# Substitutions in an antibody Fv modelled against ElaA

Target, the ElaA protein from Reichenbachiella: MEIQIKKFHQLSPDQLYQILKLRVDVFVVEQNCPYPELDNSDQSAEHFFVEKDGVPKAYLRLNVSNENKAKISRVVTASDFRGKSASRKLIEKALEISKNQEEIKSVVLQAQDYLTDFYASFGFEKTSDVYLEDGIPHVDMGKQMNRE

Starting Fv, numbered sequentially along each chain: VH: EVQLQESGPSLVKPSQTLSLTCSVTGDSTTIDFLSWIRKFPGNKLEYMGYIIDDGFTFYHPSLKSRISITRDTSKNQHYLQLSSVTTEDTATYYCANYLGDYWGEGTLVTVSA VL: DIVLTQSPATLSVTPGDSVSLSCRASQSVDNGLHWYQQKSHESPRLLIKYASILASGIPSRFSGSGSGTDFTLSINSVETEDFGMYFCQQSWGMPRTFGGGTKLEIK

Backbone model:
Amino acid sequence: MEIQIKKFHQLSPDQLYQILKLRVDVFVVEQNCPYPELDNSDQSAEHFFVEKDGVPKAYLRLNVSNENKAKISRVVTASDFRGKSASRKLIEKALEISKNQEEIKSVVLQAQDYLTDFYASFGFEKTSDVYLEDGIPHVDMGKQMNRE
Amino acid sequence: EVQLQESGPSLVKPSQTLSLTCSVTGDSTTIDFLSWIRKFPGNKLEYMGYIIDDGFTFYHPSLKSRISITRDTSKNQHYLQLSSVTTEDTATYYCANYLGDYWGEGTLVTVSA
Amino acid sequence: DIVLTQSPATLSVTPGDSVSLSCRASQSVDNGLHWYQQKSHESPRLLIKYASILASGIPSRFSGSGSGTDFTLSINSVETEDFGMYFCQQSWGMPRTFGGGTKLEIK
């Protein structure tokens, strides 16, 4: 399973379209969450994905801020690709890349509450109480990047 | 509306593997988080573990060496296997979604020679 | 493991009474505490999630309060269908754990 890592300008139009289709198909259609999925954060992100037959099947994006933080968001796996540990491998890769960048002191994300144990398995810790975002329980989580 | 139903043997001998199935039916047969919970004699409840739709599992540490939770998305079924059972594993076994908006009816499993 | 201690173990009341059930955690669980009802020969039913949020379809006579280590389930004007077992469960720490239960019974 080979992981592709591309900045926005390195994505072909077809790759960008397929990534956005994957995100919309899962977050908006499958999960019935009709939010603006496109939030203008894609242009400045690194896009991490796995393809099967040229089609993205698992994805996340990583944004680095001026506050010495990187944010993982849009963690998604196509329904026909689940159970292959793809999201685990993508998160491990994003953490590896973040560890290699000295300016990144921590990695953060917003987790749906039912996924907190999954993210905890990578060393993320809860940094907020559970809160509702449009009725869906979420918690903020973070991981400190330790260097020696 | 979703319905959960446990099935499997009601009697298991010590040292054998307990195998149960949770069948998902109703308006939506997709479950993103499925847990197994058991209730011992004396009304004690134990959260055994769960599986999410991505395949990640979490198991109670006291059960980690003996438990397996798996799924078959083509059949809308989830499975519990608990190996090397003893009489202390006698309980009513339930499947439930994330916080238990939906519970199965439960199935009593007796472990006895 | 986070231990949840429920008190009282048994509470005998007359329909129409108002009651409060306690759940105390051995360490903070923030708002990750949930309440369930289980009647004889039935599966558990979610009443309150995240300490204070009423679950779908649950009568408003049920309410929850607290955070951290001390939590309360309140039933305003107990009805005959409310008798049974009540359990708290925490989802903040691993493993997830249940309290020992409170039996609500008719006086």

All structures here are computed rather than measured, so every effect on binding is a prediction.

## 1. VH G55K/F58Y

In CDR-H2, Gly55 grazes target Gly83 and Phe58 grazes target Asp117. Against the starting design, our first parent, the pair is predicted to give a poorer binder.

VH Lys55 packs on target Leu115 and Phe118, while VH Tyr58 makes no steady contact. VH Asp53 loses its salt bridge to target Arg82, which may outweigh the added packing.

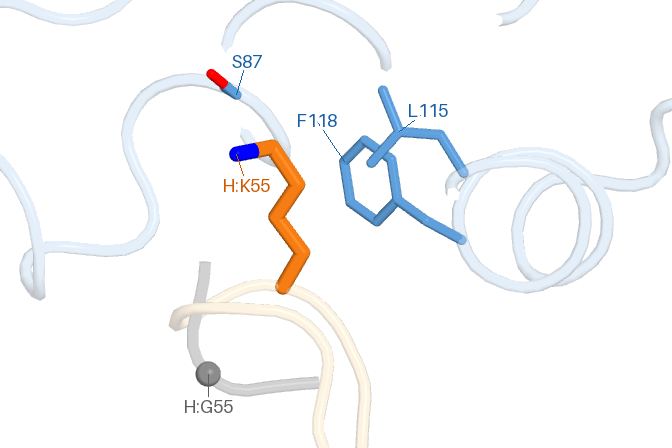
VH G55K near target Ser87, Leu115 and Phe118, with the old binder laid onto the new pose (old side chain gray, new orange, target blue). These views use one predicted model apiece and draw its polar contacts as dashes; the text follows the consensus of the predictions, so the two can differ.

## 2. VL D30R

Asp30 in CDR-L1 sits against target Asp129, putting two negative charges together. The model suggests that D30R raises affinity.

VL Arg30 keeps the packing and forms a salt bridge with that aspartate. Turning repulsion into attraction is the likely reason, and this becomes the parent.

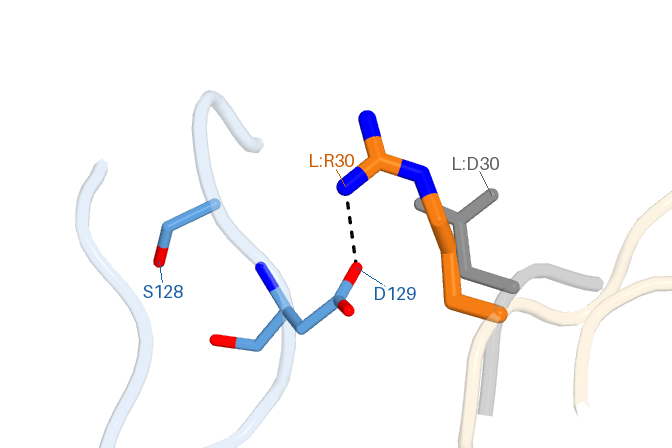
VL D30R with target Ser128 and Asp129.

## 3. VH D32P

Asp32 in CDR-H1 packs on target Tyr114. With proline there, predicted affinity is similar to the parent's.

VH Pro32 packs on the same ring, so the contact apparently needs no charge. The parent stays.

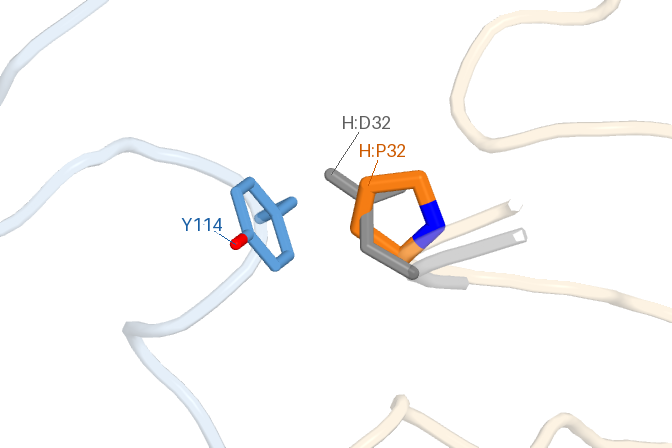
VH D32P with target Tyr114.

## 4. VH D54Q/F58Y and VL Y50Q/R96K

VH Asp54 brushes target Arg82, Gly83 and Ser87, and VH Phe58 brushes Asp117. VL Tyr50 (CDR-L2) hydrogen-bonds to target Asp113 and packs on it, Val130 and Pro137, while VL Arg96 (CDR-L3) salt-bridges target Asp117. The computed outcome is a steep decline in binding.

The model finds no reliable binding arrangement, so there are no new contacts to interpret and no single substitution to blame.

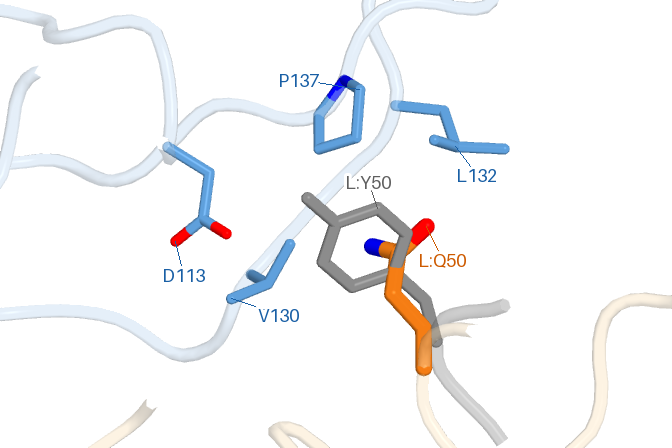
VL Y50Q with target Asp113, Val130, Leu132 and Pro137.

## 5. VH F33Y/Y98V and VL N31M/S91K

VH Phe33 and Tyr98 (CDR-H3) pack on target Tyr114, and the latter also hydrogen-bonds to target Asp113. VL Asn31 hydrogen-bonds to the target's Val130 backbone, and VL Ser91 skims its Asp113 and Lys126. This set is predicted to leave a far poorer binder.

VH Tyr33 and Val98 still touch target Tyr114, but VH Ile52 leaves it, and neither new VL residue holds a contact. Losing the hydrogen bonds from VH Tyr98 and VL Asn31 probably hurts, despite a new salt bridge between VH Asp32 and target Arg82.

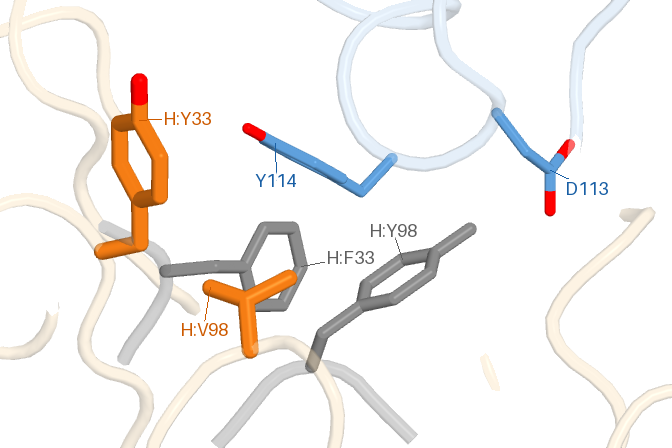
VH F33Y/Y98V with target Asp113 and Tyr114.

## 6. VH G55Q/Y98E

VH Gly55 has no steady contact in this parent, while VH Tyr98 hydrogen-bonds to target Asp113 and packs on Tyr114. The model puts affinity lower than before.

VH Gln55 reaches target Gly83. VH Glu98 keeps the tyrosine contact but replaces the hydrogen bond with a negative charge beside target Asp113, a plausible cause of the drop.

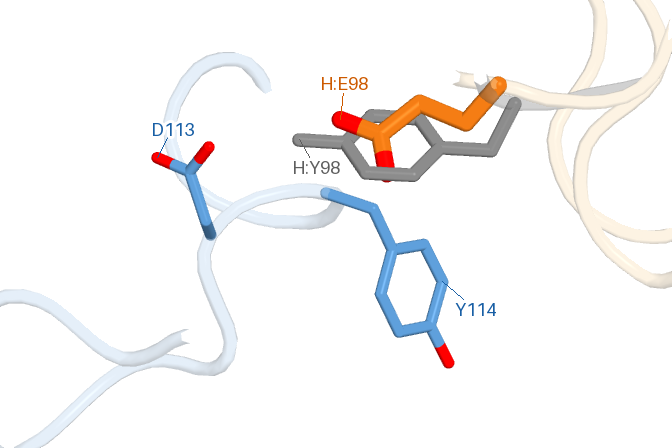
VH Y98E with target Asp113 and Tyr114.

## 7. VL Y50N/M94H

VL Tyr50 spans target Asp113, Val130 and Pro137, and VL Met94 packs on target Asp117. Predicted affinity falls below the parent's.

VL His94 gains a hydrogen bond to target Asp117, while VL Asn50 retains only the Val130 contact. Either substitution could be responsible.

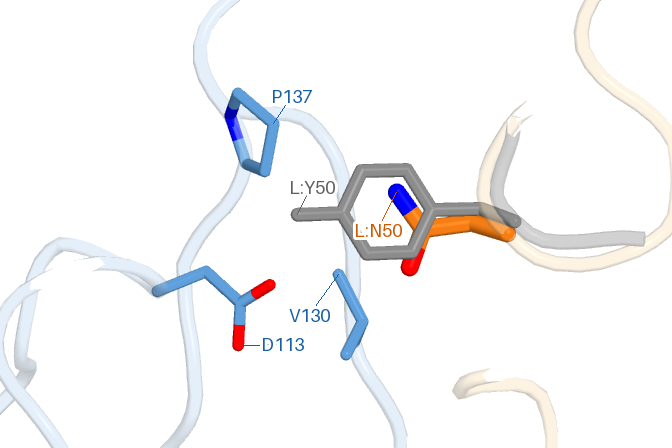
VL Y50N with target Asp113, Val130 and Pro137.

## 8. VL Y50V

This time VL Tyr50, with its hydrogen bond to target Asp113 and its broad packing, is replaced alone. The computed outcome is essentially no change in binding.

VL Val50 touches only target Val130, so the hydrogen bond looks dispensable. Asparagine kept that same contact, so lost contacts alone do not explain step 7. The parent stays.

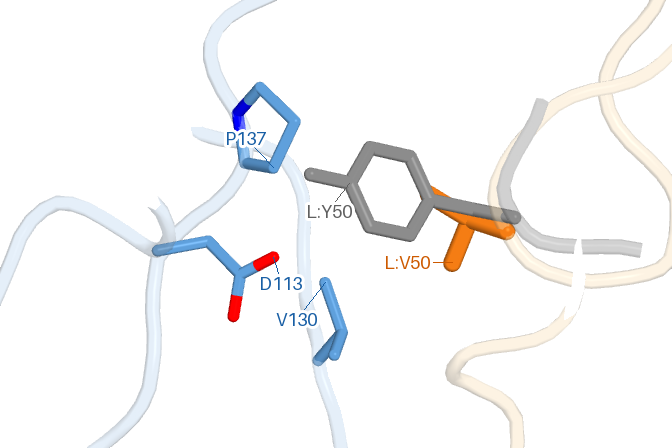
VL Y50V with target Asp113, Val130 and Pro137.

## 9. VH F58V and VL W92Y

VH Phe58 only grazes target Asp117. VL Trp92 in CDR-L3 packs on target Lys126 and Val139, and its backbone hydrogen-bonds to that lysine. Together the substitutions are predicted to make a better binder.

VH Val58 packs on target Asp117 as VL Met94 loses that packing. VL Tyr92 keeps both lysine contacts but gives up target Val139. VH Phe56 now reaches target Ser121, and VL Arg30 reaches Ser128. The smaller side chains may let the loops settle more snugly, and both carry forward.

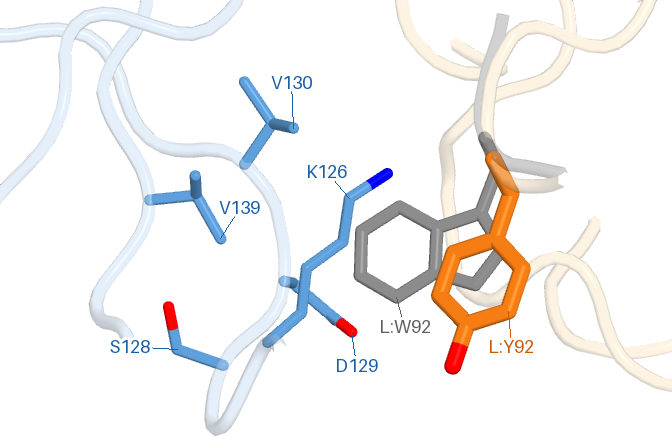
VL W92Y with target Lys126, Ser128, Asp129, Val130 and Val139.

## 10. VH Y50M/D53F

In CDR-H2, Tyr50 packs on and hydrogen-bonds to target Asp117, while Asp53 now just brushes target Arg82 and Tyr114. The model suggests that the pair lowers affinity.

VH Phe53 packs on target Thr77 and Arg82 and makes a backbone hydrogen bond with Gly83. However, VH Met50 loses the bond to target Asp117, and VH Asp32 leaves target Tyr114 and sits near the like-charged Glu30. Those costs probably exceed the gains.

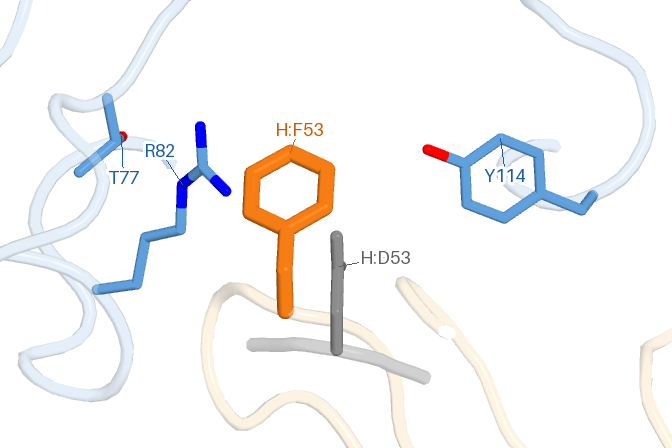
VH D53F with target Thr77, Arg82 and Tyr114.

## 11. VH Y50P and VL N31G

VH Tyr50 hydrogen-bonds to target Asp117, and VL Asn31 to the target's Val130 backbone. Predicted affinity is far below the parent's.

Neither replacement holds a contact, and VH Ile52 and Val58 slip off target Tyr114 and Asp117, respectively. Removing a polar anchor from each chain likely loosens the interface, and proline may also distort the backbone.

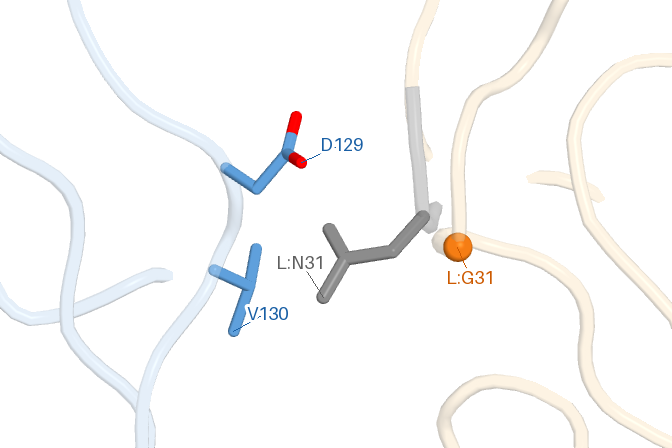
VL N31G with target Asp129 and Val130.

## 12. VL Y50D

VL Tyr50 still lies across target Asp113, Val130 and Pro137. With aspartate there, the computed outcome is a large decline in binding.

VL Asp50 keeps the Val130 contact but puts a negative charge near target Asp113. Valine lost the same contacts without penalty, which points to repulsion as the cause.

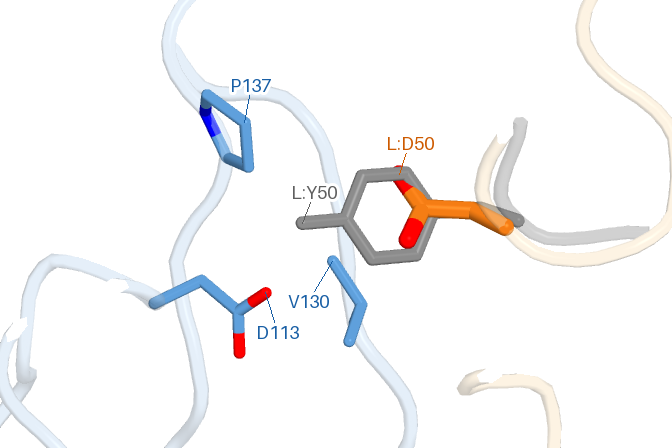
VL Y50D with target Asp113, Val130 and Pro137.

## 13. VH D54K and VL M94L

VH Asp54 lightly touches target Gly83 and Phe118, and VL Met94 lightly touches target Asp117. The variant is predicted to be a much poorer binder.

No dependable complex emerges, so contacts cannot explain the result. Step 4 also replaced VH Asp54, hinting that it matters more than its light contacts suggest, though it never changes alone.

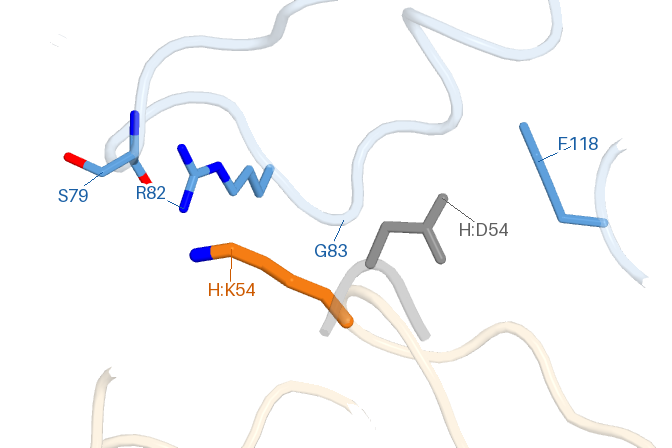
VH D54K near target Ser79, Arg82, Gly83 and Phe118, with the variant laid onto the parent's pose.

## 14. VH F56V and VL I53V/S91Y/Y92W

VH Phe56 covers target Asp117, Phe118 and Ser121. VL Ile53 packs on target Leu132, VL Ser91 skims target Asp113 and Lys126, and VL Tyr92 holds that lysine. The model puts affinity much lower than before.

VH Val56 abandons its patch and merely grazes target Arg88, while VL Trp92 lacks the backbone hydrogen bond. The other two contacts change little. Losing the phenyl ring is a reasonable suspect, but it is not tested alone.

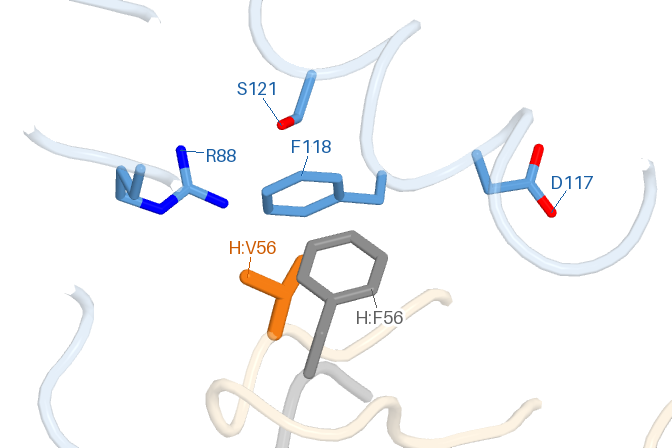
VH F56V with target Arg88, Asp117, Phe118 and Ser121.

## 15. VL Y50H

Histidine replaces the VL tyrosine that hydrogen-bonds to target Asp113 and packs on Val130 and Pro137. Predicted affinity is about level with the parent's.

VL His50 keeps the two nonpolar contacts without the hydrogen bond, again suggesting that the bond is optional. VH Tyr98 also reaches target Pro137. The parent stays.

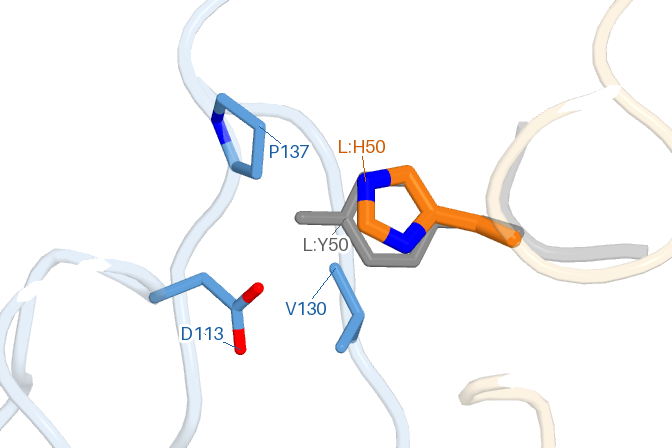
VL Y50H with target Asp113, Val130 and Pro137.

## 16. VH D32P/F33L/Y98H and VL M94S

All three VH residues pack on target Tyr114, with VH Tyr98 also hydrogen-bonding to target Asp113. VL Met94 only skims target Asp117. The computed outcome is an improvement in binding, and all four substitutions carry forward.

Those contacts all persist, including the hydrogen bond, now from VH His98, and VH Ile52 adds packing on target Phe118. A closer fit is possible, but the contacts say little about why. D32P alone was neutral on an earlier parent, and no substitution can be credited individually.

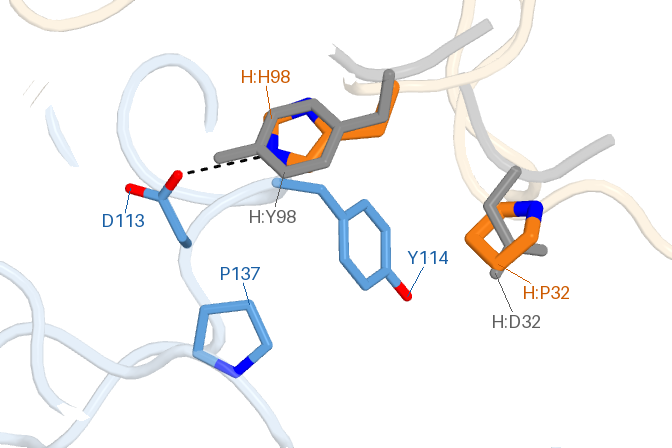
VH D32P/Y98H with target Asp113, Tyr114 and Pro137.

## What ElaA wants from a binder

The best design comes from step 16 and is predicted to bind far better than the start, with a confidently modelled interface. It carries VH D32P/F33L/F58V/Y98H and VL D30R/W92Y/M94S.

Final Fv: VH: EVQLQESGPSLVKPSQTLSLTCSVTGDSTTIPLLSWIRKFPGNKLEYMGYIIDDGFTVYHPSLKSRISITRDTSKNQHYLQLSSVTTEDTATYYCANHLGDYWGEGTLVTVSA VL: DIVLTQSPATLSVTPGDSVSLSCRASQSVRNGLHWYQQKSHESPRLLIKYASILASGIPSRFSGSGSGTDFTLSINSVETEDFGMYFCQQSYGSPRTFGGGTKLEIK

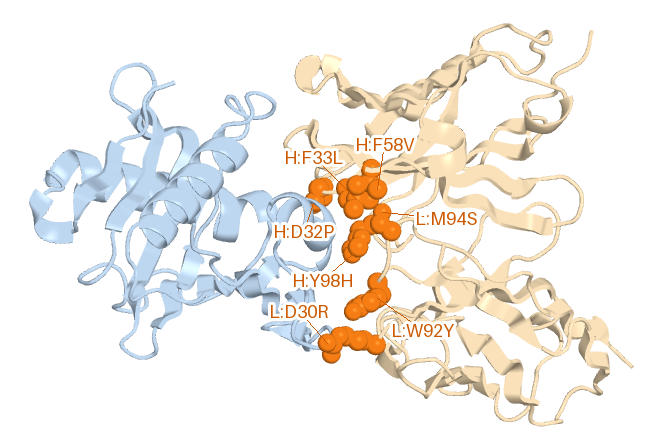
The final complex, with ElaA pale blue, the Fv pale orange and side chains that differ from the start as orange spheres.

The predictions favor nonpolar packing around the target's helical Tyr114 and Phe118, supplied by VH Pro32, Leu33, Ile52 and Phe56. They also favor hydrogen-bond donors or positive charges facing its aspartates: tyrosine or histidine at VH 98 for Asp113, VH Tyr50 and VL Arg96 for Asp117, and VL Arg30 for Asp129.

Along target residues 126–130, the favored designs keep the hydrogen bonds from VL Asn31 and the backbone of VL Tyr92. VL 50 is more forgiving, accepting tyrosine, valine or histidine against target Val130.

Above all, the predictions argue against acidic side chains beside target Asp113 or Asp129. Replacing VH Tyr50, Asp54 or Phe56, or VL Asn31, also looks risky, although that evidence comes only from combined substitutions.